A minibinder against Cmr5

The binder covers a largely nonpolar surface of Cmr5, formed by the target's N-terminal segment, the end of one helix and the face of another, with charged residues along the border. This CRISPR type III-B/RAMP module-associated protein comes from Cyanophyceae, and the binder has 69 residues. All structures and effects on binding described here come from calculation rather than experiment.

Target sequence: MLKLDTRYFSQFAYTGLEEVKKTVDEENYKKATSIVQGLPSYISTWGLHRLCGDGIKYAQTKSENTKYKGQVYQEFLKTLQSLSKVDFNDQCPQTLIKMDLTIYTGLNRLAIELAREWSFWAPAILGEAEET

Starting binder: SVDAAADRWRASVRESKSPVVLMAYLLFALENGRPKEAAKFYEDIRSGLSPEDRKYVKPIVDDVIRAAQ

Predicted starting complex, target first:
Amino acid sequence: MLKLDTRYFSQFAYTGLEEVKKTVDEENYKKATSIVQGLPSYISTWGLHRLCGDGIKYAQTKSENTKYKGQVYQEFLKTLQSLSKVDFNDQCPQTLIKMDLTIYTGLNRLAIELAREWSFWAPAILGEAEET
Amino acid sequence: SVDAAADRWRASVRESKSPVVLMAYLLFALENGRPKEAAKFYEDIRSGLSPEDRKYVKPIVDDVIRAAQ
């Protein structure tokens, strides 16, 4: 019923996932797919401010087996900045926490749509999802 | 309800005058099979958008207009 020409979102998703592929170690590509496929549910449940905080936490970890989660989250947020043109700092959750509620709600809705598009493309770029 | 959510989104667009909120509404409308009312709403508010904002939302607006036909 709903018919959105997804190619607009596809260009952002493909570009962002190519950056994930360059950043994440190859041994974690399929785990990264699993994380990406969890993003729509994550964002709808917890919001972008929590995603931002988790991105920083995992990117700063000394554990190499979980660092890729932060790399995925941070690259998603960079893609969202490009798509939305909303001025927030992906290294500072406060910029999302303090955001005007109406704008924040719109940004989260856009992010969920972007995350759905990432979920579609991730297997093609990073391989089929693998348990994390 | 979908009708109540649509009313809320449209009010949010008018209040914020934010292109990201407008895009969120248009996506909501497409997802819920409401492209005709979204197209009508866009025609009501498009004159108040900057040329930059019109260009930014155009890809999604085009989808709404196509779906409304």

Binder helix 2 lies across target residues T102 to R116, while helix 4 meets L4, D5, Y8, F9 and L83 to K85. Each candidate is made from the running best, initially the starting design, and compared with it. Substituted residues belong to the binder, and their contact partners to the target.

1. V21->I + D63->E enlarges a valine resting on T102 and I103 and an aspartate that touches L4 and hydrogen-bonds to the backbone of D5, despite D5's like charge. The candidate is a far poorer predicted binder, with no reliable pose. Either site may lack room for an extra carbon.

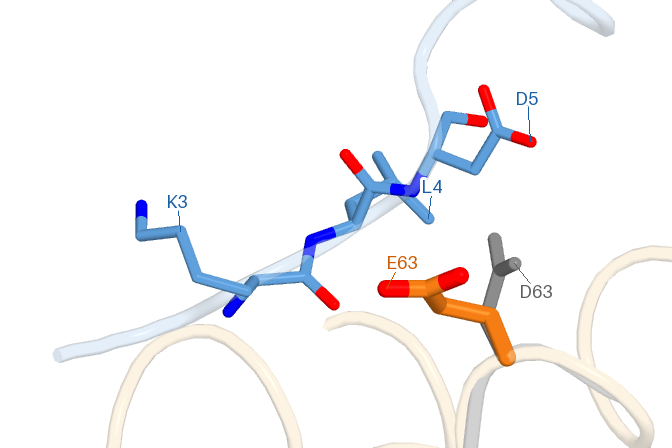
D63->E near target K3, L4 and D5, overlaid on the earlier pose, with the old side chain gray, the new one orange and target residues blue. The close-ups each come from a single predicted structure, whose polar contacts are dashed; a bond that most other predictions lack is treated as absent in the text.

2. A24->Q + P59->F replaces an alanine lying against G106 and R109 and a proline against Y8. The modelled interaction gets much weaker, and the binder's placement becomes uncertain. Glycine lets a neighboring helix approach closely, so glutamine may not fit opposite G106, though phenylalanine could also be responsible.

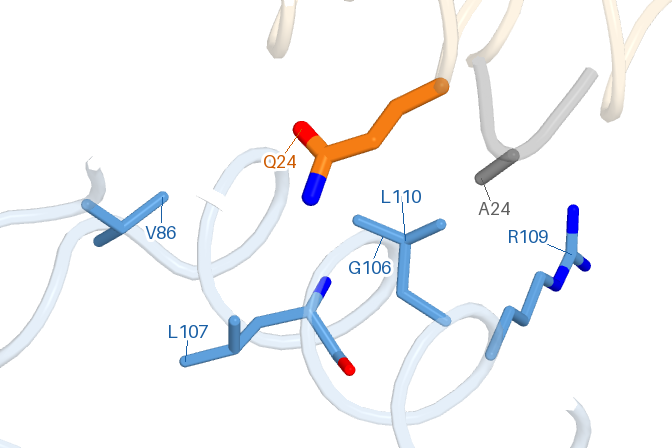
A24->Q with target G106, R109 and L110.

3. S16->A + S18->E + R66->F changes residues that only graze T102, I103 and D5, respectively. This is predicted to weaken binding. A16 now rests on T102 and E18 on I103, but F66 finds no lasting partner, and binder E31 sits near the like-charged E113. That repulsion may offset the added packing.

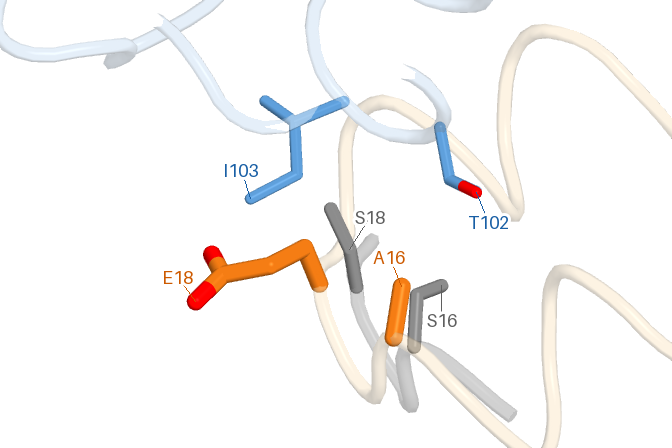
S16->A + S18->E beside target T102 and I103.

4. S16->D + L30->M alters the serine skimming T102 and a leucine touching L4. The candidate is expected to be a weaker binder. M30 keeps L4 and binder P35 gains L2, but binder W9 loses R109. D16 reaches I103 while approaching D100, a plausible source of repulsion.

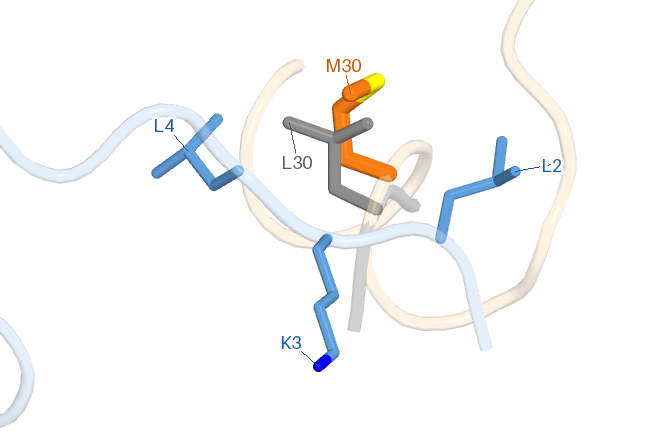
L30->M beside target L2, K3 and L4.

5. V20->I + R66->T changes a valine seated on V86 and the arginine at the fringe of D5. Predicted binding weakens sharply. I20 touches S84 and G106 as well as V86, while T66 makes no stable contact. More contact need not mean better fit: isoleucine may crowd a space suited to valine.

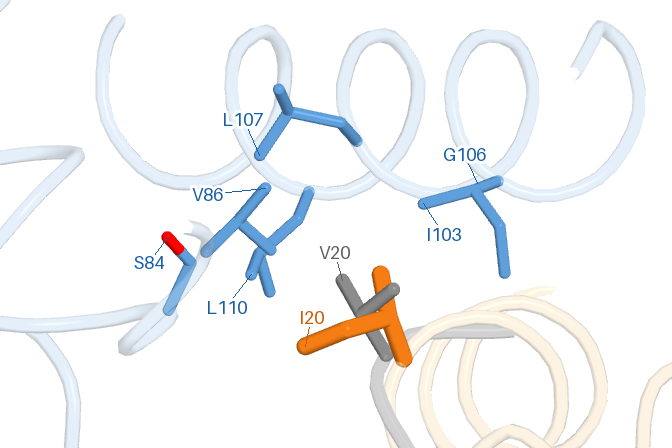
V20->I among target S84, V86 and G106.

6. L27->K + Y56->F replaces a leucine set against L4, F9 and E113, and a tyrosine that lies on S84 and K85 and hydrogen-bonds to the L83 and S84 backbone. The result is a much poorer predicted binder without a dependable pose. Lysine brings charge into a mostly oily patch, and phenylalanine lacks the hydrogen-bonding hydroxyl; either could be costly.

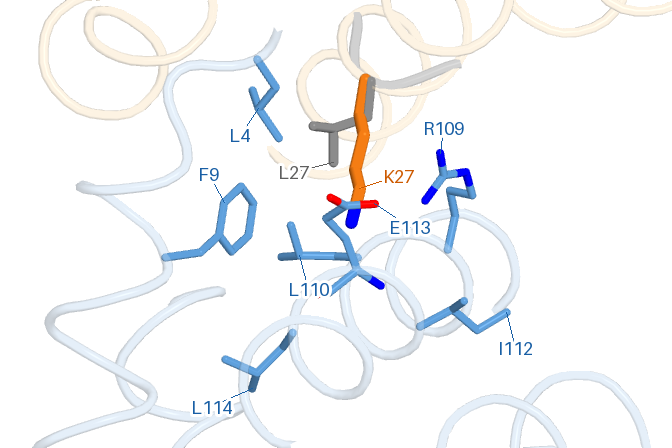
L27->K overlaid on the earlier pose, near target L4, F9 and E113.

7. S12->N + D63->W alters a serine that brushes T102 and the aspartate beside L4 and D5. The modelled interaction gets weaker. N12 packs against T102, W63 spreads over L4, D5 and T6, and binder R66 forms a salt bridge with D5. However, the backbone hydrogen bond disappears and binder L27 loses L4, suggesting that the bulky ring disturbs the fit.

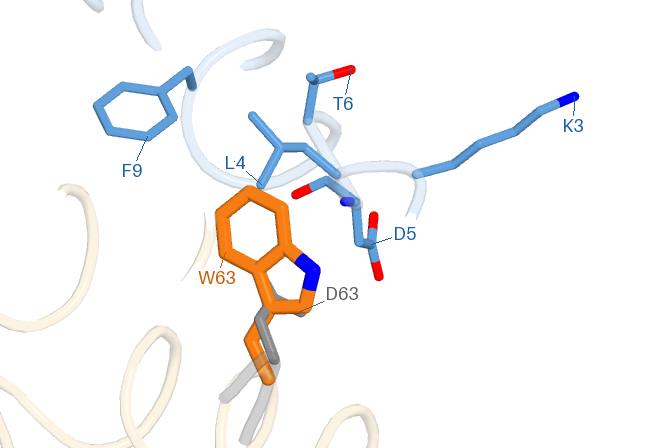
D63->W against target L4, D5 and T6.

8. V21->M + E31->M + I60->M puts methionine in place of the valine on T102 and I103, a glutamate salt-bridged to R109 and R116, and an isoleucine on F9. This is predicted to weaken binding greatly, and no convincing pose emerges. Methionine cannot pair with the arginines, although the two altered packing sites may matter as well.

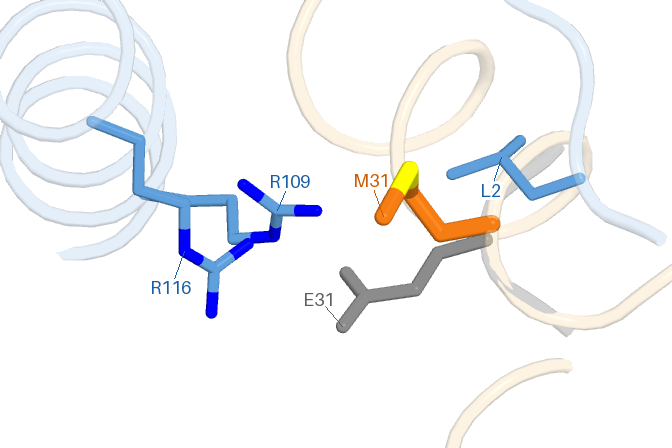
E31->M overlaid on the earlier pose, near target R109 and R116.

9. P59->E + R66->K changes the proline on Y8 and the arginine marginally touching D5. The candidate is a poorer predicted binder. E59 still meets Y8, K66 has no consistent partner, and binder V20, M23 and L27 all gain contact with L110. These contacts do not explain the decline.

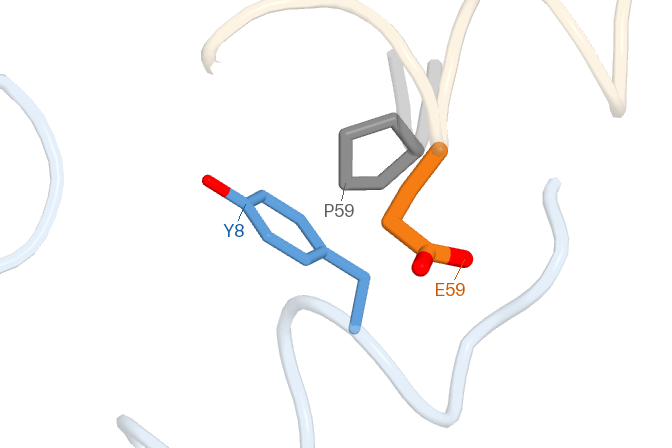
P59->E beside target Y8.

10. L27->I + D63->E reshapes the leucine on L4, F9 and E113 and lengthens the aspartate bonded to the D5 backbone. A weaker binder is expected. I27 keeps its partners, but E63 shifts to T6 and gives up the hydrogen bond. Binder I60 also moves from F9 to T6, and binder E31 nears E113. Helix 4 appears to sit less well on the N-terminal segment.

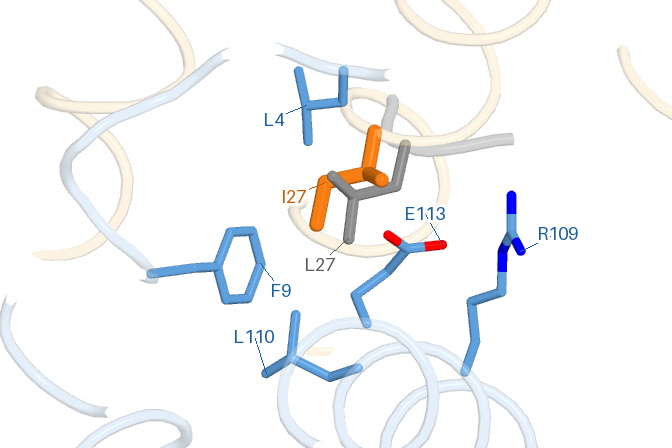
L27->I with target L4, F9 and E113.

11. S18->E + Y56->H + D63->S changes the serine grazing I103, the tyrosine bonded to L83 and S84, and the aspartate next to L4 and D5. The modelled interaction gets stronger, and this candidate becomes the running best, with all three substitutions carried forward. E18 rests on I103, H56 retains the L83 hydrogen bond and packing on S84 and K85, and binder M23 gains L110. S63 keeps L4 and the D5 backbone bond without placing a negative charge beside D5. That relief is a likely contributor, though no substitution is tested alone.

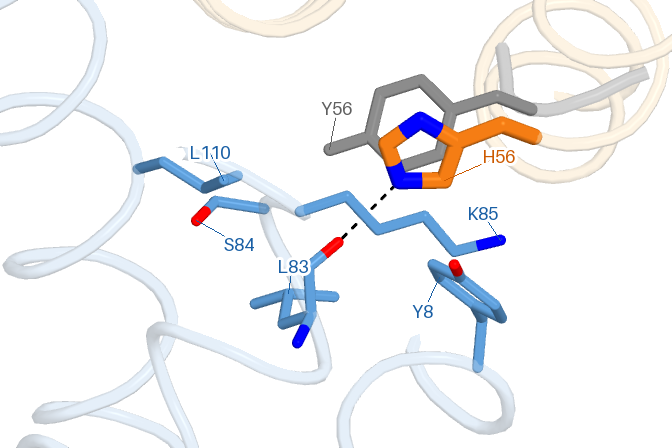
Y56->H beside target L83, S84 and K85.

12. P59->M + I60->L replaces the neighbors that cover Y8 and F9. The candidate is expected to be a much weaker binder. M59 stays on Y8, but L60 leaves F9 and only skims L4. Binder S63 loses its packing on L4 and binder A67 loses K3, while binder E31 and R66 approach the like-charged E113 and R7, respectively. The altered shapes probably unseat helix 4.

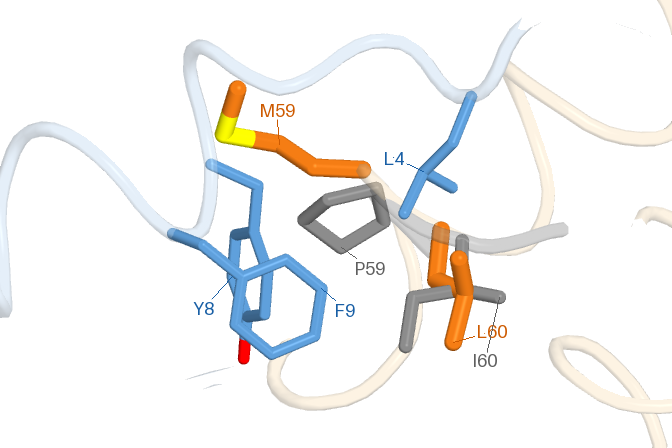
P59->M + I60->L with target L4, Y8 and F9.

13. A24->N + H56->G + S63->F changes the alanine against G106 and R109 and the residues hydrogen-bonded to the L83 and D5 backbones. Predicted binding falls steeply, leaving no trustworthy pose. Both side chains that supplied those bonds are gone, and asparagine, like glutamine earlier, may be too large opposite G106.

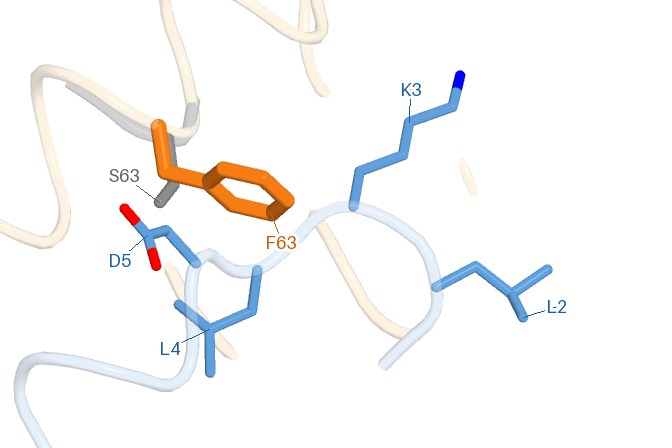
S63->F overlaid on the earlier pose, near target L4 and D5.

14. E18->A + M23->W + L27->N replaces the glutamate on I103, the methionine on L110 and the leucine, here touching M1, L4, F9 and E113. This is a far poorer predicted binder whose position is unresolved. Tryptophan may crowd L110, while polar asparagine is ill suited to covering L4 and F9.

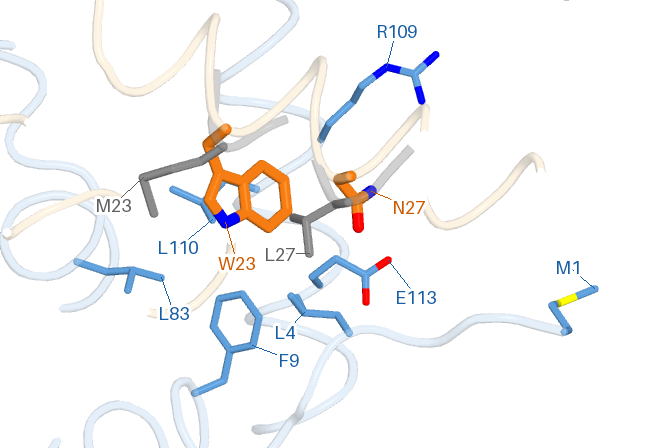
M23->W + L27->N with target L4, F9, L110 and E113.

15. S16->N + V20->I + E31->Q alters the serine near T102, the valine now on V86 and L107, and the glutamate that touches M1 and pairs with R109 and R116. The modelled interaction gets much weaker. N16 meets I103, I20 adds I103, G106 and L110, and Q31 trades the salt bridges for hydrogen bonds to R109 and E113. Binder H56 gains a bond to the S84 backbone, but binder W9, A24 and L27 lose G106, R109 and E113, respectively. Crowding by isoleucine and lost charge pairing are both plausible causes.

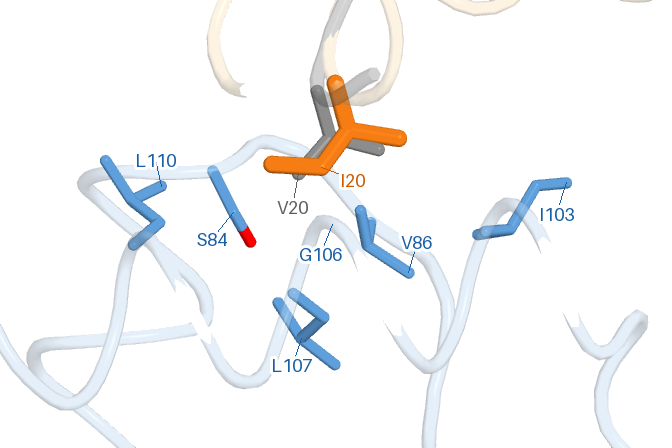
V20->I among target V86, I103, G106, L107 and L110.

16. S12->G + S16->T changes two serines that make only slight contact with T102. The pair is predicted to strengthen binding, and both are kept in the new running best. G12 remains peripheral, while T16 lies against both T102 and I103. Threonine's extra methyl group may cover this patch without bringing charge near D100, though glycine's share is unknown.

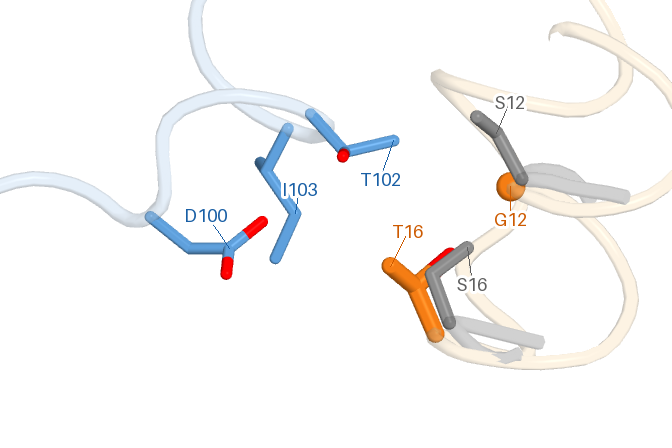
S12->G + S16->T near target D100, T102 and I103.

The best design overall is candidate 16, which carries S12->G + S16->T + S18->E + Y56->H + D63->S. It is a far better predicted binder than the start, and its interface is modelled with confidence.

Final binder: SVDAAADRWRAGVRETKEPVVLMAYLLFALENGRPKEAAKFYEDIRSGLSPEDRKHVKPIVDSVIRAAQ

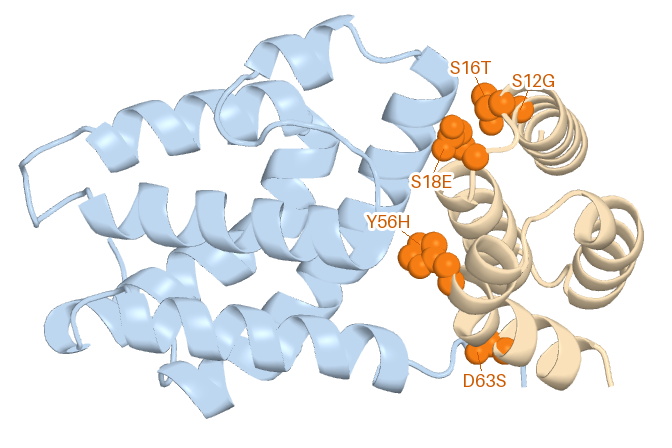
The final complex, with the target pale blue, the binder pale orange and side chains that differ from the start as orange spheres.

The predictions favor a closely fitted nonpolar center, although substitutions made in groups leave individual roles uncertain. On the binder, that means valines at 20 and 21 against target V86, L107, T102 and I103, a small alanine at 24 opposite G106, and W9 and M23 over target T105, G106 and L110. Binder L27, L30, P59 and I60 cover the target's L4, Y8 and F9.

Around this center, the predictions favor glutamate at binder position 31 for target R109 and R116, a hydrogen-bonding ring at 56 for the L83 backbone, a small neutral hydrogen-bonding residue at 63 for the D5 backbone, and T16 and E18 against target I103. They disfavor larger side chains at 20, 21, 24 and 63, departures from leucine at 27, loss of the charge at 31, and acidic groups beside target D5 or D100.